Binding an exposed strand and its flanking loops on RusA

An exposed strand poses a mixed chemical problem: its backbone offers hydrogen bonds, its side chains offer surfaces for packing, and any charges nearby need either water or a partner. This site on the crossover junction endodeoxyribonuclease RusA combines a strand rich in aromatic residues with loops bearing both charged and nonpolar groups.

Target sequence: MQQFSITIPSKLVISSNRQAHVWLRKKLKDHCAEIIPKLAKTIEPVGKATIHVGVTKRTNNRYDPVNLTDTAKPIVDQLVKAGVLDEDDHRHVFGPWLYHKGIDRQLVDAMRFTVVLTDYTPDTPF

Starting minibinder, 64 residues: DDNYDRMLIPTAYYDEKSGKEYELQRVFDYPKTFSQEEVIALQKQKHLVVREELKEIVEADLAQ

This is the structural model for those sequences.
């Protein structure tokens, strides 16, 4: 089980309960492209994986982490580009599965996304 | 409930013979007191449950 964390400025976080402009999606994509390749150097390539994404916020304000799936998608895309994953289709990747991980009062206008790679579940019935 | 968080587990299956793609997603509650390791284990467990349900749906559809 391998993991890394990326801090994403709150202004770049995409939520499915709000419209996101094309330039917001591009800014998030560019942020991930700058950061993830460096983090991925510490990650052993696996080809296939199940991807879990834990969300850490500064405050205890109510939110639904499942609404942040579009923020997690560029992260998975960068794992493919970095060679950690072979592809991002359903035969290589399960997830990303979002969850609330916790609170960190030291975050400033940002959220932390903890990415955990587990086995691509070969025990599924198909 | 303030003691529980939610997770969404989506899954898909592509049947190459028919060219059909199937999707299913389910929401599960889990206690806020769960550690990261407990949440990850639960996500994997619930994914198997969703896969089994999807398999039944796919088999019923393809049998027609």
């Amino acid at each position: 089980m391998q993991q890394f964390s990326i801090t994403i400025p709150s202004k770049l976080v995409i939520s499915s309960n709000r419209q996101a402009h094309v330039w917001l999606r591009k800014k998030l994509k560019d942020h991930c492209a700058e950061i993830i390749p460096k983090l991925a150097k510490t990650i052993e390539p696996v080809g296939k994986a199940t991807i879990h994404v834990g969300v850490t916020k500064r405050t205890n304000n109510r939110y639904d982490p499942v609404n942040l799936t579009d923020t997690a998608k560029p992260i998975v895309d960068q794992l493919v580009k970095a060679g950690v994953l072979d592809e991002d289709d359903h035969r290589h990747v399960f997830g990303p599965w979002l969850y609330h991980k916790g609170i960190d009062r030291q975050l400033v206008d940002a959220m932390r996304f903890t990415v955990v790679l587990t086995d691509y579940t070969p025990d599924t019935p198909f | 409930d303030d003691n529980y968080d939610r997770m969404l587990i989506p899954t898909a299956y592509y049947d190459e013979k028919s060219g059909k793609e199937y999707e299913l997603q389910r929401v599960f509650d889990y206690p806020k007191t769960f550690s990261q390791e407990e949440v990850i284990a639960l996500q994997k467990q619930k994914h198997l449950v969703v896969r089994e349900e999807l398999k039944e749906i796919v088999e019923a559809d393809l049998a027609q």

The binder sets two strands and a helix against the target's Trp97 to His100 strand and its surroundings. Each variant is made from the best design so far, called the reference, and compared with it; all mutations are in the binder. The structures and binding outcomes are computational estimates, and none has been measured.

1. Arg6Leu, in the binder's first strand, sharply decreases predicted affinity. The arginine forms a salt bridge with target Asp64, whereas the leucine variant cannot be placed on the target with confidence. A hydrocarbon side chain offers a carboxylate neither charge nor hydrogen bonds, which probably accounts for the loss.

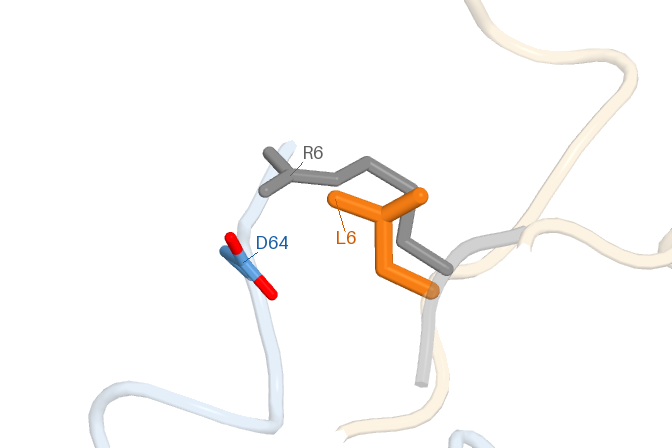
Arg6Leu overlaid on the reference pose near target Asp64, with the old side chain gray, the new one orange and the target residue blue. Throughout, dashed lines are the polar contacts of just the one model drawn; the text follows the consensus of the predictions, so the two can differ.

2. With Ala12Arg, further along that strand, predicted affinity increases. Alanine only grazes target His90, while arginine rests against it, and binder Arg51 gains a contact with target Pro122. The longer side chain seems better able to reach this target loop. The variant becomes the reference.

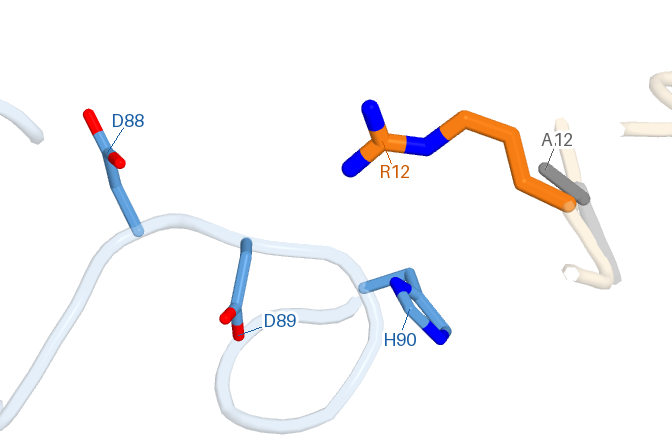
Ala12Arg beside target Asp88, Asp89 and His90.

3. Asp5Leu, also in the first strand, comes out far behind in the prediction. Both side chains lie against target His100, and the variant even adds a hydrogen bond from binder Lys32 to target Asn60 and packing between binder Gln36 and target Tyr99. These contacts do not explain the loss.

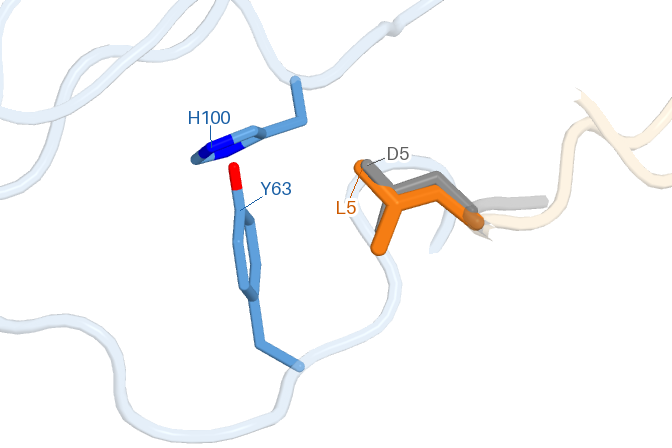
Asp5Leu with target Tyr63 and His100.

4. Arg6Gln decreases predicted affinity. Where arginine lies against target Asp64 and pairs with its charge, glutamine only brushes Asp64 and Pro65. Polarity alone appears insufficient here, since the amide can donate hydrogen bonds but lacks both the reach and the charge of arginine.

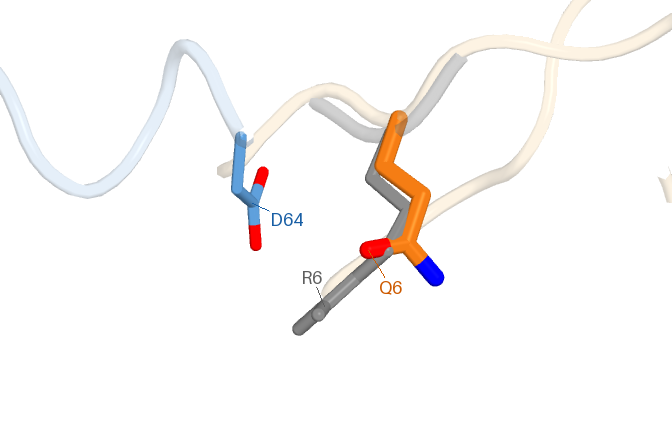
Arg6Gln next to target Asp64.

5. Arg51Lys, in the binder's helix, comes out behind in the prediction. Arginine contacts target Phe94, Pro122 and Phe126 and hydrogen-bonds to the Pro125 backbone. Lysine retains most of this and adds bonds to the target backbone at Thr124 and Phe126, but loses Phe94. The flat guanidinium group may suit these aromatic surroundings in a way that extra hydrogen bonds cannot replace.

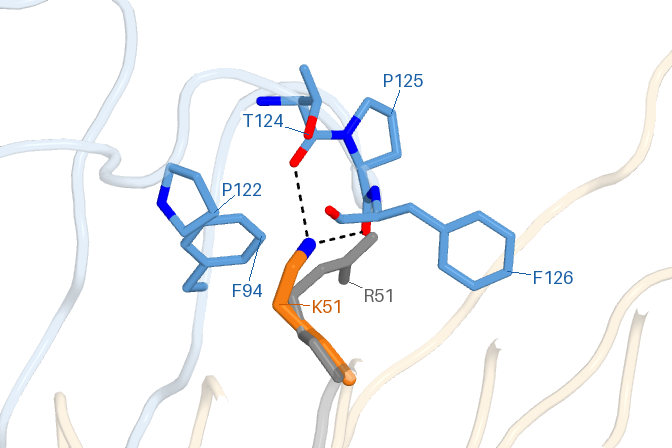
Arg51Lys among target Phe94, Pro122, Thr124, Pro125 and Phe126.

6. With Arg12Thr in the first strand, predicted affinity decreases. Threonine scarcely reaches target His90, against which arginine rests. Binder Leu48 and Arg51 also lose contact with target Pro122, although binder Glu52 now meets target Pro125. Threonine generally suits strands, but reach seems to matter more at this position.

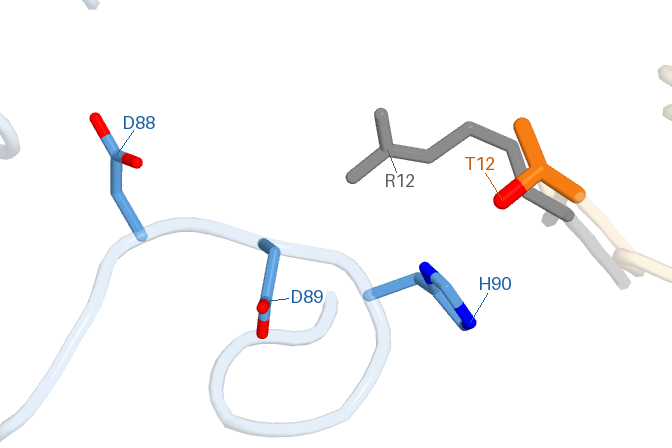
Arg12Thr beside target Asp88, Asp89 and His90.

7. Tyr30His, in the binder's second strand, greatly decreases predicted affinity. Tyrosine hydrogen-bonds to the backbone of target His100; with histidine, no reliable arrangement of the complex emerges. Although histidine is also aromatic and polar, it may be too short to span the same gap.

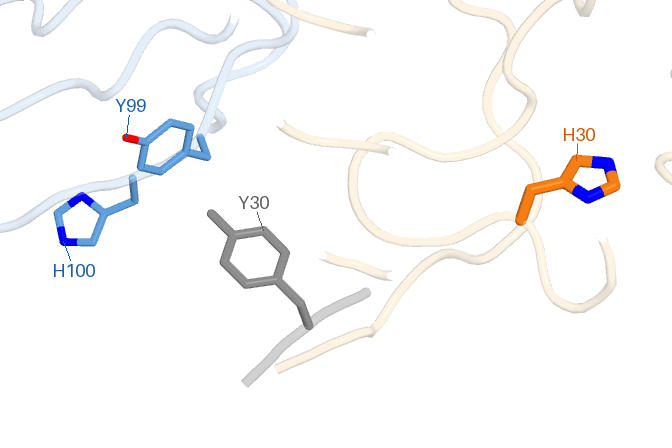
Tyr30His overlaid on the reference pose, with target Tyr99 and His100.

8. Asp5Gln/Tyr14Asn, a pair of first-strand mutations, comes out far behind in the prediction. In the reference, Asp5 lies against target His100 and Tyr14 lightly touches target His90. The variant's placement is too uncertain for new contacts to be described, and the loss cannot be assigned to either mutation alone.

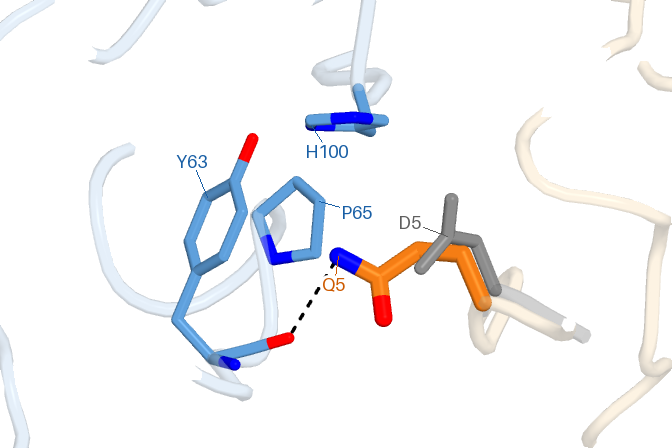
The Asp5Gln mutation with target Tyr63, Pro65 and His100.

9. Arg6Ala brings a steep decrease in predicted affinity. Trimming the side chain to a methyl group removes the atoms that contact target Asp64 and form the salt bridge, and the model yields no dependable binding mode. As with leucine and glutamine, the missing ion pair is a likely cause.

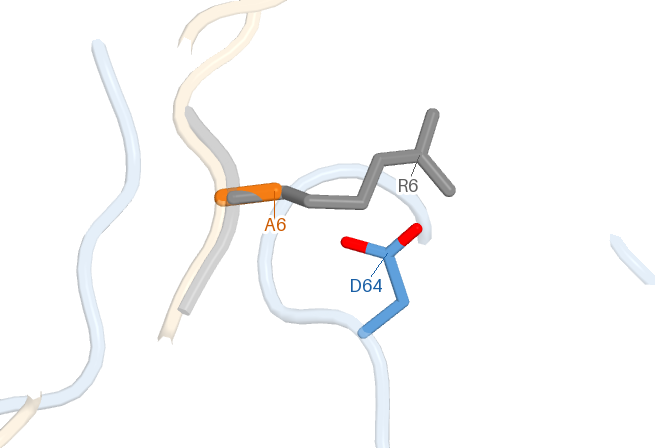
Arg6Ala overlaid on the reference pose near target Asp64.

10. Ile9Val/Gln36Glu, in the first strand and the helix respectively, comes out ahead in the prediction. Valine keeps isoleucine's contact with target Trp97. Glutamine hydrogen-bonds to target Gln3 and Lys101, whereas glutamate forms a salt bridge with Lys101, hydrogen-bonds to target Tyr99 and lies against both. Binder Met7 also meets Tyr99, and binder Leu8 gains packing and a backbone-to-backbone hydrogen bond with target Leu98. The new charge pair plausibly helps, but neither mutation is tested alone. Both enter the reference.

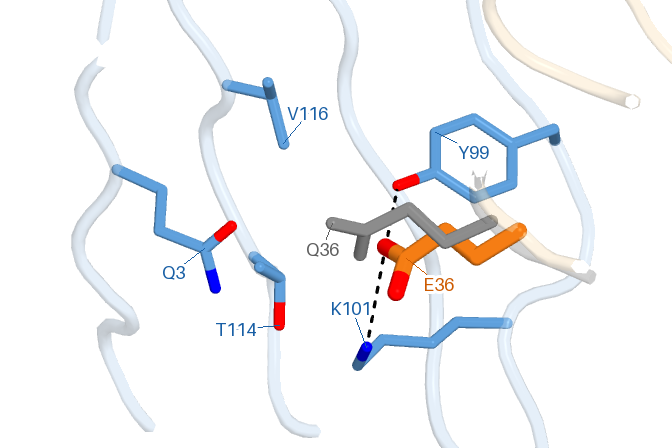
The Gln36Glu mutation with target Gln3, Tyr99, Lys101, Thr114 and Val116.

11. For Asp5Glu/Arg51Leu, predicted affinity decreases sharply. On the strand, glutamate preserves the contact with target His100. On the helix, leucine keeps target Phe126 but exchanges Phe94 for Pro122 and Pro125. Elsewhere, binder Pro10 parts from target Pro96, and binder Arg12 loses target His90 and its bond to the Asp89 backbone. Losing Phe94 echoes the lysine variant, though either mutation could be responsible for the decline.

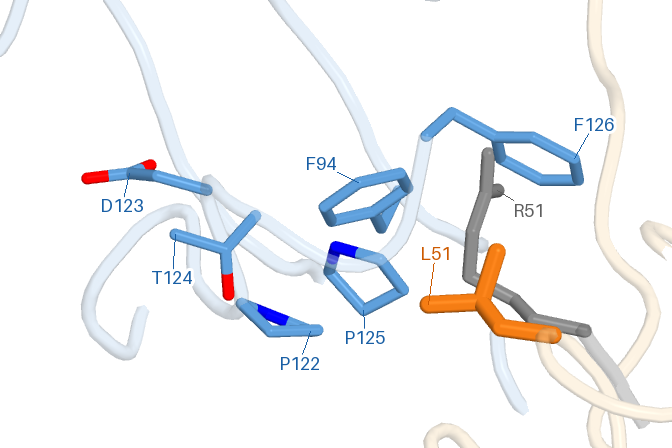
The Arg51Leu mutation with target Phe94 and Pro122 through Phe126.

12. His47Tyr, in the helix, falls far behind in the prediction. Histidine nestles against target Phe94 and Trp97, while the tyrosine variant has no trustworthy position on the target. Aromatic neighbors need not welcome a larger ring, and the space here may be too tight for one.

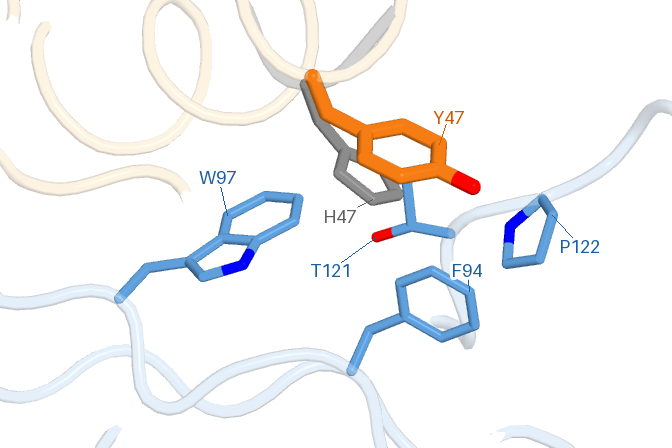
His47Tyr with target Phe94, Trp97, Thr121 and Pro122.

13. Gln43Asn/Lys55Arg, both in the helix, greatly decreases predicted affinity. Gln43 hydrogen-bonds to target His52 and the backbone of Trp97 and Leu98, while Lys55 lies against target Phe126. The variant cannot be positioned reliably. An amide shortened by one methylene might miss those hydrogen bonds, but an effect of the new arginine cannot be excluded.

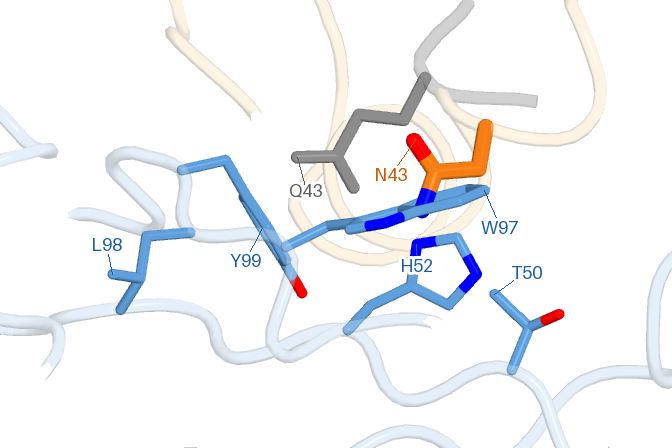
Gln43Asn overlaid on the reference pose, with target Thr50, His52, Trp97, Leu98 and Tyr99.

14. Arg12Ala restores the starting residue and comes out far behind in the prediction. In the current reference, arginine hydrogen-bonds to the backbone of target Asp88 and Asp89 and rests on Asp89 and His90. Alanine keeps only His90. Binder Arg51 also loses target Phe94, while binder Glu52 gains target Pro125. Together with the threonine variant, this suggests that the loop favors a long hydrogen-bond donor.

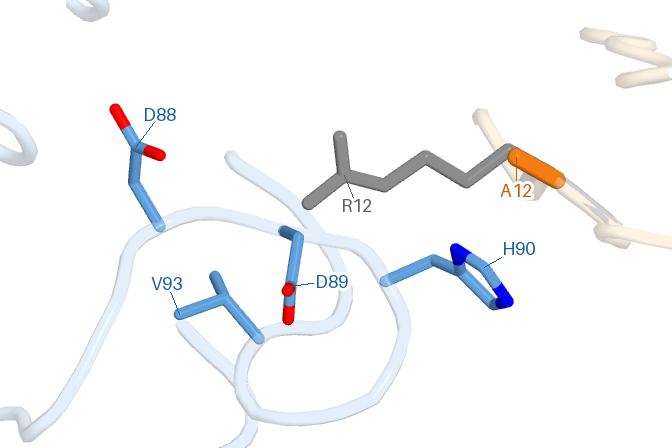
Arg12Ala with target Asp88, Asp89, His90 and Val93.

15. With Arg6Ser, predicted affinity decreases steeply. The salt bridge to target Asp64 disappears, and serine finds no lasting partner. The binder shifts, separating its Met7 from target Tyr99 and undoing the packing and backbone bond between its Leu8 and target Leu98. The ion pair may therefore help hold the adjoining stretch of strand in place.

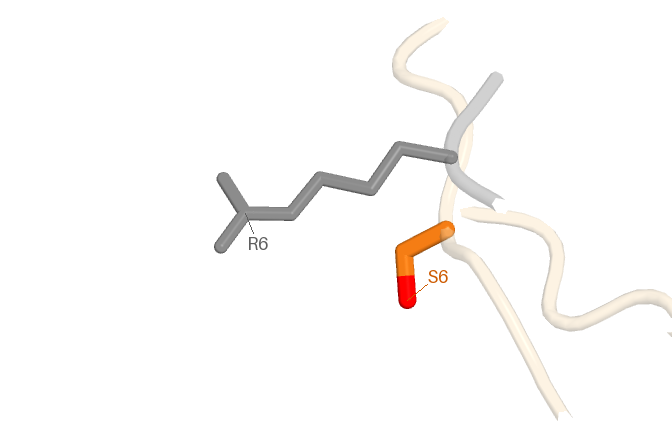
Arg6Ser with the reference binder overlaid on the new pose, where no target residue is near enough to draw.

16. Pro10Ser, in the first strand, increases predicted affinity. Proline lies against target Gly95, Pro96 and Trp97; serine gives up that packing but keeps the hydrogen bond from its own backbone to Trp97. New hydrogen bonds join binder Lys44 to target Thr121 and binder Arg51 to the target Thr124 backbone. Removing the rigid ring may let the binder settle more favorably. The mutation is retained.

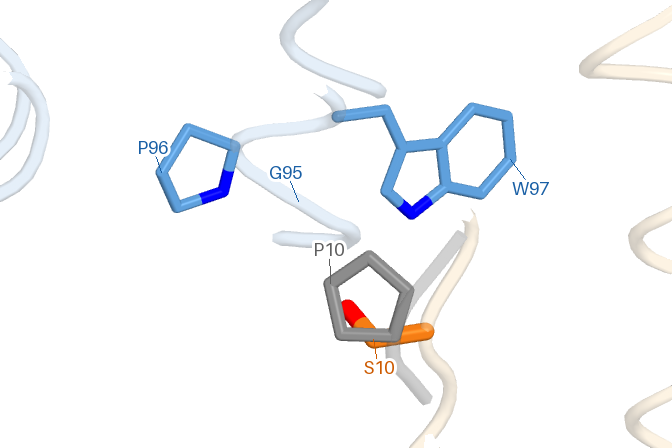
Pro10Ser with target Gly95, Pro96 and Trp97.

The best design overall carries Ile9Val/Pro10Ser/Ala12Arg/Gln36Glu. It comes out far ahead of the starting binder in the prediction, and its interface is modelled with confidence.

Final sequence: DDNYDRMLVSTRYYDEKSGKEYELQRVFDYPKTFSEEEVIALQKQKHLVVREELKEIVEADLAQ

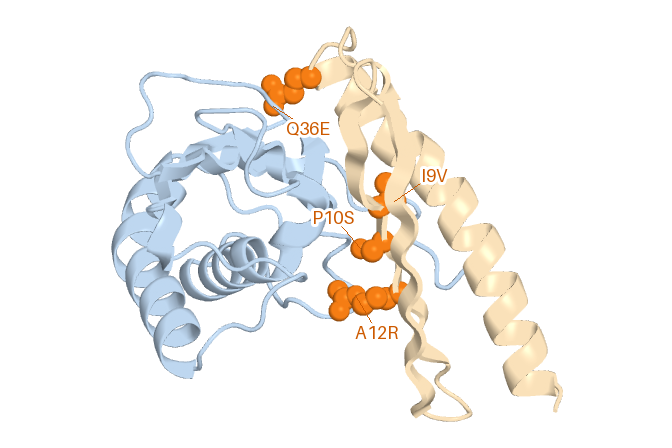
The whole final complex, with the target pale blue, the binder pale orange and side chains that differ from the start as orange spheres.

For this target, the predictions favor arginine at three binder positions, apparently for different reasons: at 6 to pair with target Asp64, at 12 to reach the target's Asp88 to His90 loop, and at 51 to lie against target Phe94 and Phe126. Around the target's aromatic strand, they favor keeping the binder's small acidic Asp5, its long aromatic donor Tyr30 and its compact His47 ring, and probably the Gln43 amide. Serine is preferred to proline at binder position 10, and glutamate at 36, facing target Lys101, is favored in combination with valine at 9. Nonpolar binder residues, including Leu8, Ile40, Leu54 and Val58, supply further packing in the model but are not varied.

The predictions disfavor removing the charge at position 6, shortening the side chains at 12 or 30, enlarging the ring at 47, or putting leucine at 5. Even lysine at 51, which preserves the charge, decreases predicted affinity, suggesting that a side chain here must match the target in reach and shape as well as in chemical class.